A binder for this PilZ domain-containing protein from Bacillaceae faces a mixed surface. The site is built largely of strands, where exposed leucine and phenylalanine side chains lie among lysine, arginine and glutamine. The chemical problem is to cover the greasy parts without stranding the polar groups beside them.

Target sequence: MYYKRNESYRFVFHQPVAGKLTRSETYSKVTTDVEVLDVSNQGAKLFCPNTVNLKKHTNIFLSFRLNTALFQAAGVIVWIKKYPRSCELGVHLNTDEEYKESMTRELKQIAKKATKNK

Starting binder, a 123-residue nanobody: QVQLQESGGGLVQAGDSLRLSCAASGRIDSNSVLGWFRQAPGKEREFVAASGNYNNYADSVKGRFTISRNNAKNTVYLQMNSLKPEDTAVYYCVAFVPDDGSGSRFGGLDDYWGQGTQVTVSS

Co-folded model of the target and the binder:
Amino acid sequence: MYYKRNESYRFVFHQPVAGKLTRSETYSKVTTDVEVLDVSNQGAKLFCPNTVNLKKHTNIFLSFRLNTALFQAAGVIVWIKKYPRSCELGVHLNTDEEYKESMTRELKQIAKKATKNK
Amino acid sequence: QVQLQESGGGLVQAGDSLRLSCAASGRIDSNSVLGWFRQAPGKEREFVAASGNYNNYADSVKGRFTISRNNAKNTVYLQMNSLKPEDTAVYYCVAFVPDDGSGSRFGGLDDYWGQGTQVTVSS
Repeated sequence: MYYKRNESYRFVFHQPVAGKLTRSETYSKVTTDVEVLDVSNQGAKLFCPNTVNLKKHTNIFLSFRLNTALFQAAGVIVWIKKYPRSCELGVHLNTDEEYKESMTRELKQIAKKATKNK
Repeated sequence: QVQLQESGGGLVQAGDSLRLSCAASGRIDSNSVLGWFRQAPGKEREFVAASGNYNNYADSVKGRFTISRNNAKNTVYLQMNSLKPEDTAVYYCVAFVPDDGSGSRFGGLDDYWGQGTQVTVSS
């Protein structure tokens, strides 16, 4: 059953992509290091190697780098899978055409190198 | 290291405009993301706008706020038009900067935050 995911298609990275997840907090550091496991035009799957108090429907801002290009988008957590000392997150991202064009360009380069690599 | 200094906050009436500035210094260039978050009294800090290879806006500010930057001065601006009482908040400048780590195409980011500038919009 595919109801846990909002994306129709995604690009899965062979090596996780380092990123920053920013969410609202009253009196503490608002960013957390994450790994971007996959992306689509309007979503991402993230791994958070630390336990944080994250909730479904929390508004977030995600930033990460593909090749030399920095990407950023606001979004919302749509699902969480918790582990003892980490979690996985599915996020929906509010993206526009500039985001999508840049993403397509960078993912093509990454896919090209992955098929060449033995 | 990056240092961020906000300016331009103040007290205005609903419907007025205000322009915030954030001067960035240190290891920052045109490949960095510069942006704004805000925190209203009793609420959590929320995203407002960011500028990198492209610009992003929170839905609540689209069409009213415009982010721009001057890369020669490493300065980002937030032009806030048609201000509403709900825009009242401390506005924080943020920078996301590629770390100076390995040569990986999947390199990490460092984040830097300013001390904030108060914007108050009276009805």

All structures and binding outcomes here are computed predictions, not measurements. Numbering is sequential along each chain, rather than by an antibody scheme, and residues belong to the binder unless marked as the target's. Each variant is built on, and compared with, the incumbent, the best design so far.

## Variant 1: position 98

The first substitution is leucine in place of Pro98, a CDR3 residue resting against target Leu70. Once it is introduced, the predicted interaction strengthens, and this variant becomes the incumbent. Leu98 keeps that contact and also reaches target Arg65, while Arg105 gains a salt bridge to target Glu35. The longer hydrocarbon side chain probably covers the patch more fully.

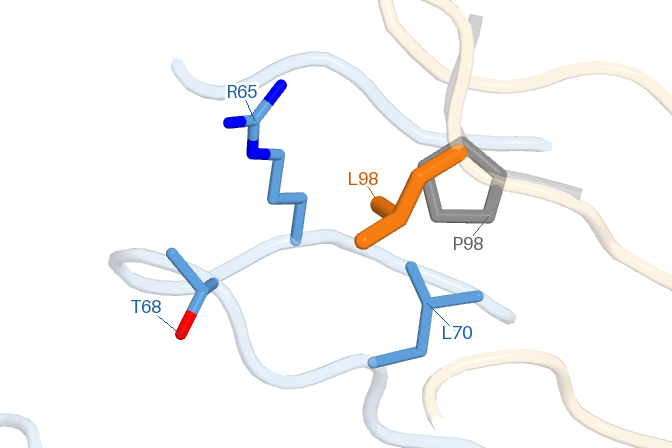
Leucine in place of Pro98 beside target Arg65, Thr68 and Leu70, with the old side chain gray, the new one orange and target residues blue. Only one of the repeated predictions is pictured each time, with dashes for its possible hydrogen bonds; the description keeps to bonds found in a majority of the models.

## Variant 2: positions 55 and 105

Arginine in place of Asn55 accompanies proline in place of Arg105. Asn55, in CDR2, grazes target Asp96 and Glu98; Arg105, in CDR3, pairs with target Glu35. The prediction classes this variant as strongly affinity-reducing. No reliable binding arrangement emerges, so the contacts cannot apportion the loss.

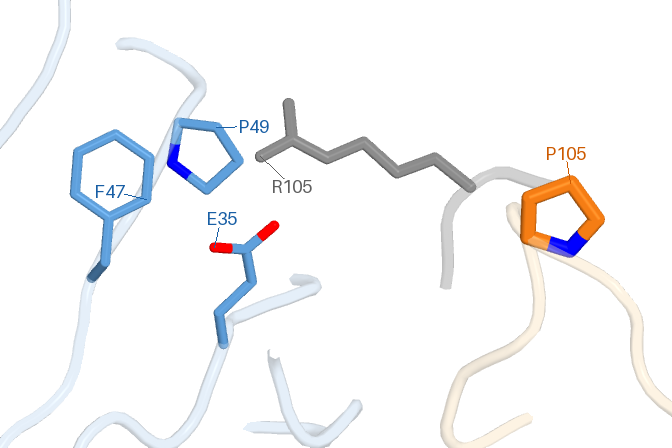
Proline in place of Arg105, laid onto the earlier pose near target Glu35, Phe47 and Pro49.

## Variant 3: position 106

Consider tyrosine in place of Phe106, whose CDR3 ring lies against target Glu35 and Pro49. Predicted binding stays about the same, and the incumbent stands. Tyr106 sits against target Gln15 instead, and the Arg105 salt bridge disappears. The loop seems to trade one resting place for a comparable one.

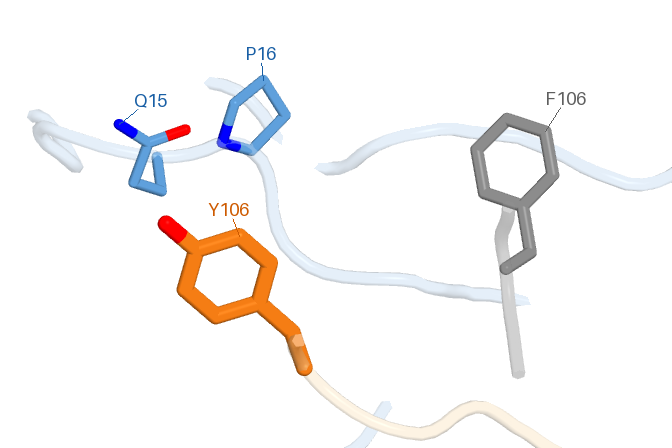
Tyrosine in place of Phe106 near target Gln15 and Pro16, with the old binder laid onto the new pose.

## Variant 4: position 105

Proline in place of Arg105 now comes alone, removing the partner of target Glu35. The modelled interaction weakens drastically, with no trustworthy pose, so this substitution could account for variant 2 by itself. Variant 3 lost the same salt bridge at no evident cost, suggesting that proline's constraint on the backbone also matters.

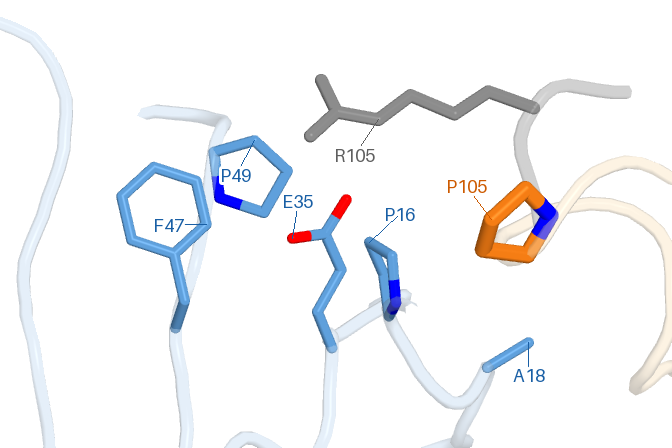
Proline in place of Arg105, laid onto the earlier pose near target Pro16, Glu35 and Pro49.

## Variant 5: positions 105 and 106

Here proline in place of Arg105 joins tyrosine in place of Phe106, changing both residues that touch target Glu35. The pair is predicted to enhance affinity, and both substitutions enter the incumbent. Pro105 has no consistent partner in this model, while Tyr106 meets target Gln15. The Gly108 backbone gains a hydrogen bond to target Arg65, and framework Arg45 gains contact with target Val30.

Neither substitution helps alone. Proline may stabilize the loop shape that tyrosine adopts while disrupting the one that phenylalanine prefers.

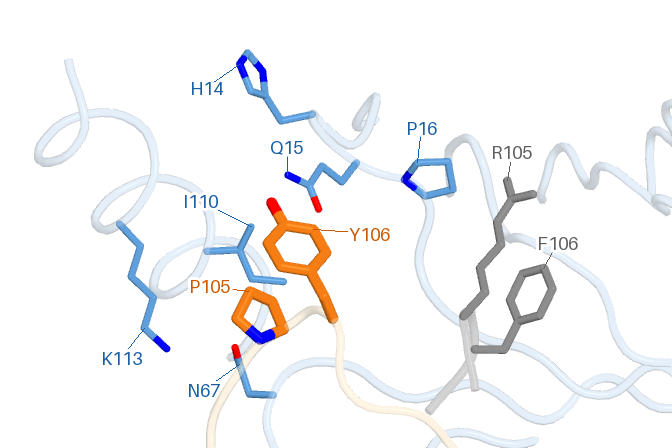
Proline in place of Arg105 and tyrosine in place of Phe106 near target Gln15, Pro16 and Asn67, with the old binder laid onto the new pose.

## Variant 6: positions 107 and 109

Take phenylalanine in place of Gly107, with tyrosine in place of Leu109, both in CDR3. Gly107 skims target Ala18 and Arg65; Leu109 nestles among target Ala18, Gly19, Lys20, Ser63 and Leu70. Predicted binding is far worse, and the model settles on no convincing complex. Either ring might crowd this closely fitted stretch.

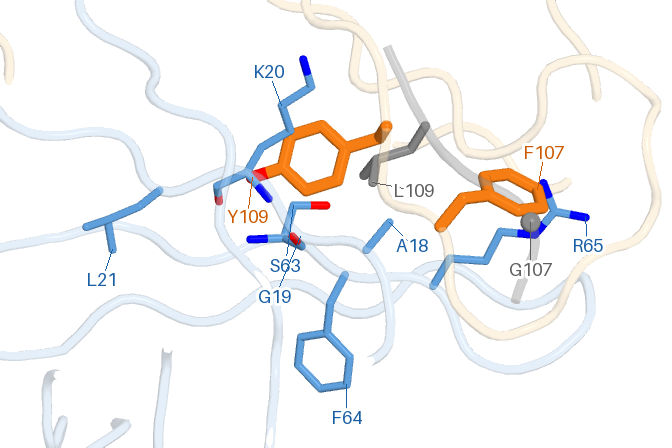
Phenylalanine in place of Gly107 and tyrosine in place of Leu109, laid onto the earlier pose near target Ala18, Lys20 and Arg65.

## Variant 7: positions 52 and 96

Glutamine goes in place of both Gly52, a CDR2 residue brushing target Gln72, and Phe96, a CDR3 residue contacting target Lys20, Phe61 and Ser63. With these introduced, the predicted interaction weakens sharply and the pose becomes uncertain. Losing aromatic packing is a plausible cause, but so is added bulk at position 52.

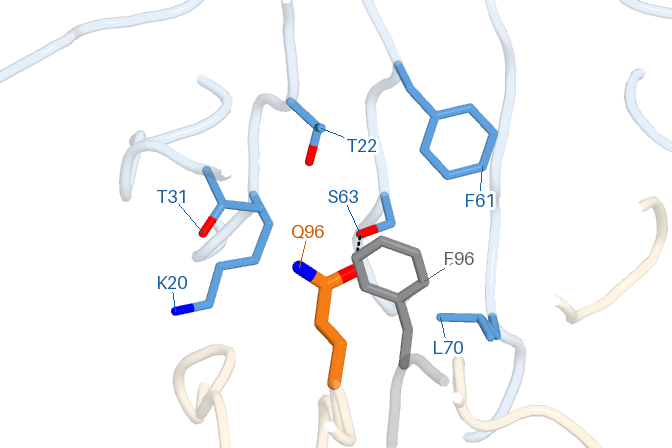
Glutamine in place of Phe96 near target Lys20, Phe61 and Ser63.

## Variant 8: positions 56 and 107

Serine in place of Asn56 comes with asparagine in place of Gly107. Asn56, in CDR2, both leans on and hydrogen-bonds to target Gln72; Gly107 lightly touches target Ala18 and Arg65. The computed verdict is affinity-reducing.

Ser56 keeps the hydrogen bond but loses the packing, and the Asn107 backbone bonds to target Arg65. Asn53 and Leu109 gain contacts, but Asp100 loses its salt bridge to target Arg65. The losses apparently outweigh the gains, though neither substitution can be singled out.

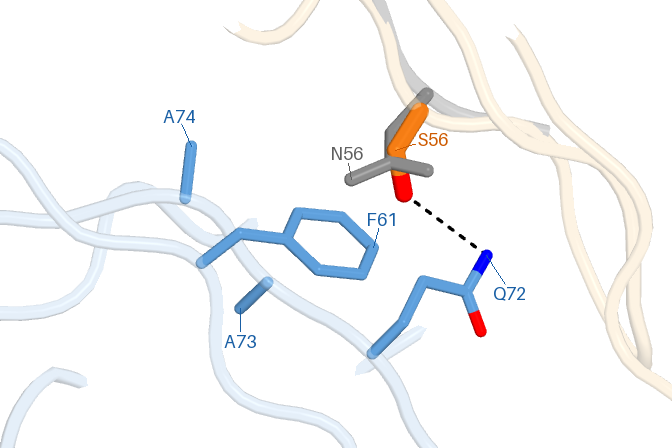
Serine in place of Asn56 near target Phe61, Gln72 and Ala74.

## Variant 9: positions 31 and 55

Consider arginine in place of Asn31, with leucine in place of Asn55. Asn31, in CDR1, is in marginal contact with target Thr68 and Leu70, as Asn55 is with target Asp96 and Glu98. Predicted binding improves, and both substitutions are carried forward.

The new side chains remain just as peripheral, so their own contacts do not explain the gain. Elsewhere, Tyr106 forms a backbone-to-backbone hydrogen bond with target Asn67, and Leu109 reaches target Phe64, hinting at an indirect effect on CDR3.

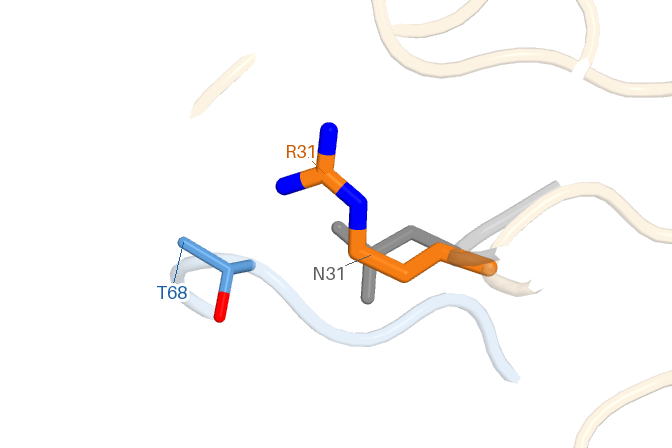
Arginine in place of Asn31 near target Thr68.

## Variant 10: position 53

Aspartate in place of Asn53 alters a CDR2 residue that only brushes target Ala69, Leu70 and Glu98. Once it is introduced, the modelled interaction weakens greatly, leaving no dependable pose. The side chains are similar in size, so charge is the likelier cause, perhaps through repulsion from target Glu98 or the cost of shedding water.

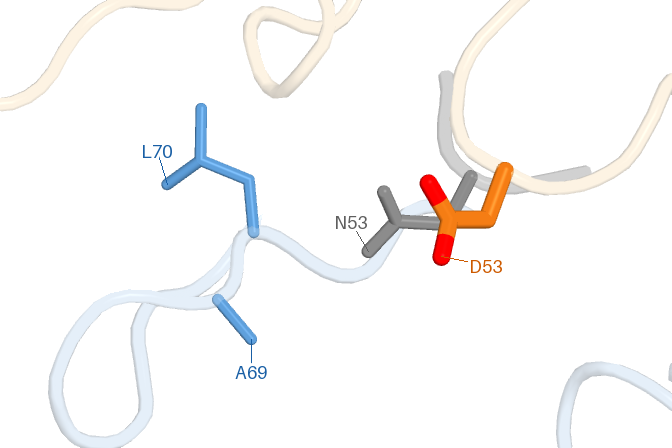
Aspartate in place of Asn53, laid onto the earlier pose near target Ala69 and Leu70.

## Variant 11: position 108

Next is tryptophan in place of Gly108, whose backbone hydrogen-bonds to target Arg65. It is classed as severely reducing predicted affinity. Trp108 lies against target Asp33, the bond to target Arg65 is gone, and Pro105 and Tyr106 lose contacts with target Pro16, Gln15 and Asn67. Accommodating the large ring probably displaces the neighboring loop.

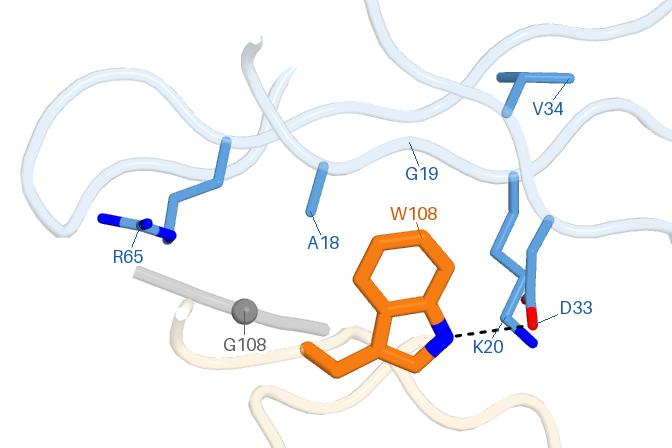
Tryptophan in place of Gly108 near target Ala18, Asp33 and Arg65.

## Variant 12: position 32

Take glycine in place of Ser32, a CDR1 residue just within reach of target Leu70. It leaves predicted binding essentially unchanged and is not kept. Gly32 is equally marginal, although Asn53 gains a hydrogen bond to the backbone of target Leu70. The serine side chain appears to contribute little.

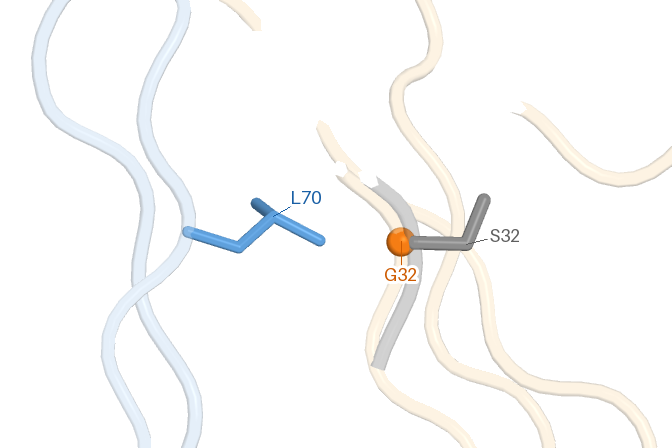
Glycine in place of Ser32 near target Leu70.

## Variant 13: positions 97 and 106

Phenylalanine in place of Val97 is paired with asparagine in place of Tyr106. Val97, in CDR3, grazes target Leu70. Tyr106 by now contacts target Gln15, Pro16, Val17 and Ile110, besides its backbone bond to target Asn67. With both introduced, predicted binding falls steeply and no credible complex remains. Asparagine presumably cannot replace the ring's broad surface, though Phe97 may also distort the loop.

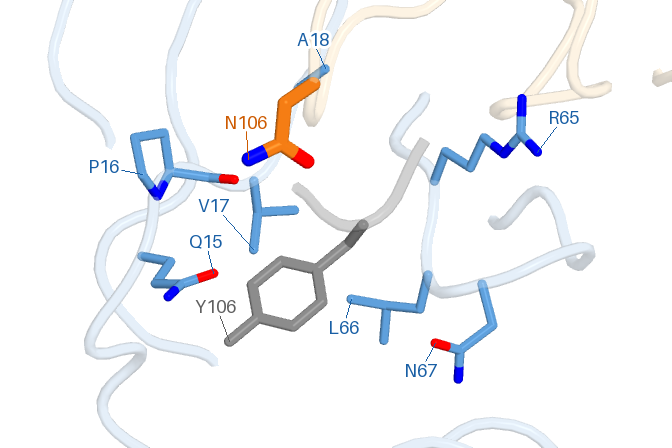
Asparagine in place of Tyr106, laid onto the earlier pose near target Gln15, Pro16, Val17 and Asn67.

## Variant 14: positions 33 and 54

This variant has isoleucine in place of Val33 and glutamine in place of Tyr54. Val33, in CDR1, touches target Leu70 and Gln72. Tyr54, in CDR2, lies against target Phe71, Gln72, Glu98 and Tyr99, with backbone hydrogen bonding to target Gln72. The prediction is strongly affinity-reducing.

Ile33 keeps valine's partners. Gln54 retains a bond to target Gln72 and contact with target Tyr99, but shifts toward target Asn94 and Asp96, leaving target Phe71. Pro105, Tyr106 and Leu109 also lose contacts. The missing ring is the likelier cause, although it is not tested alone.

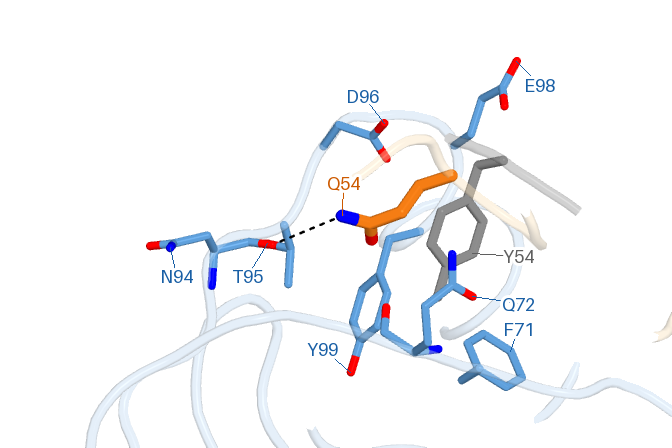
Glutamine in place of Tyr54 near target Phe71, Gln72, Asn94 and Tyr99.

## Variant 15: positions 53 and 107

Consider lysine in place of Asn53, with threonine in place of Gly107. The former sits loosely by target Ala69, Leu70 and Glu98, the latter by target Ala18 and Arg65. Predicted binding worsens greatly, without a well-defined pose. Position 53 may dislike either charge, or position 107 may need glycine's flexibility; this pair cannot distinguish the two.

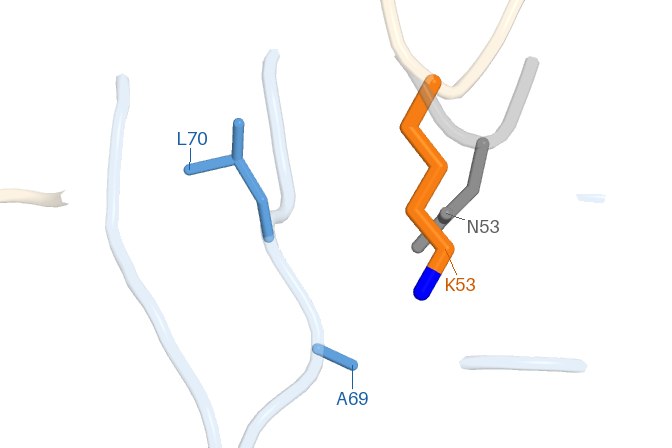
Lysine in place of Asn53 near target Ala69 and Leu70.

## Variant 16: positions 96 and 111

Tyrosine in place of Phe96 accompanies phenylalanine in place of Asp111. Phe96 meets target Lys20, Phe61 and Ser63, while Asp111, also in CDR3, makes a salt bridge to target Lys20 and a hydrogen bond to target Thr31. Once these are introduced, the predicted interaction weakens markedly and the pose is unresolved. Phenylalanine can supply neither polar interaction, and the added hydroxyl at position 96 may also fit poorly.

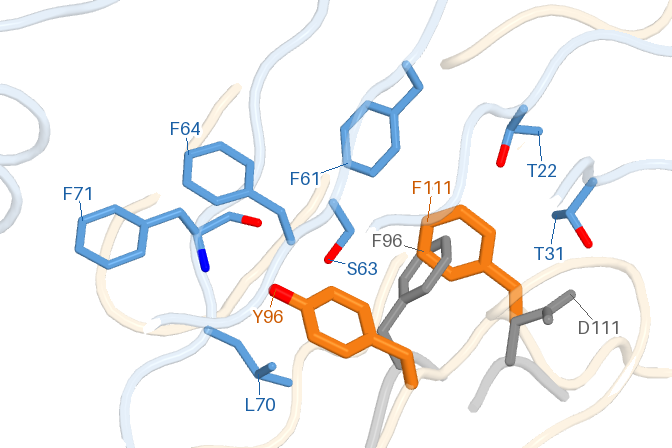
Tyrosine in place of Phe96 and phenylalanine in place of Asp111, laid onto the earlier pose near target Thr31, Phe61 and Ser63.

## What this target wants

The best design overall is variant 9, carrying Arg31, Leu55, Leu98, Pro105 and Tyr106. It is predicted to bind far better than the start, with a confidently modelled interface.

Final sequence: QVQLQESGGGLVQAGDSLRLSCAASGRIDSRSVLGWFRQAPGKEREFVAASGNYLNYADSVKGRFTISRNNAKNTVYLQMNSLKPEDTAVYYCVAFVLDDGSGSPYGGLDDYWGQGTQVTVSS

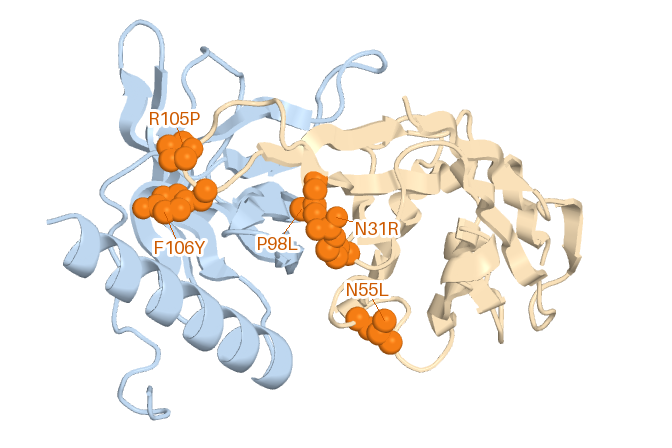
The final complex, with the target pale blue, the binder pale orange and side chains that differ from the start as orange spheres.

The predictions favor hydrophobic cover around target Leu70, from Val33, Leu98 and Leu109, and around target Phe61, from Phe37, Phe47, Ala50 and Phe96. Aromatic rings flank this core: Tyr54 by target Phe71 and Tyr99, and Tyr106, supported by Pro105, along target Gln15 to Val17. Polar groups find matching partners, with Asp111 at target Lys20, Asp100 at target Arg65 and Asn56 at target Gln72.

The predictions disfavor aspartate at position 53, tryptophan at 108, and proline at 105 alongside Phe106. Replacing Gly107, Leu109, Phe96 or Asp111, or giving up either tyrosine's ring, also looks costly, though that evidence comes only from paired substitutions. The favored binder keeps small, flexible glycines at 107 and 108, apparently letting CDR3 lie close against the target.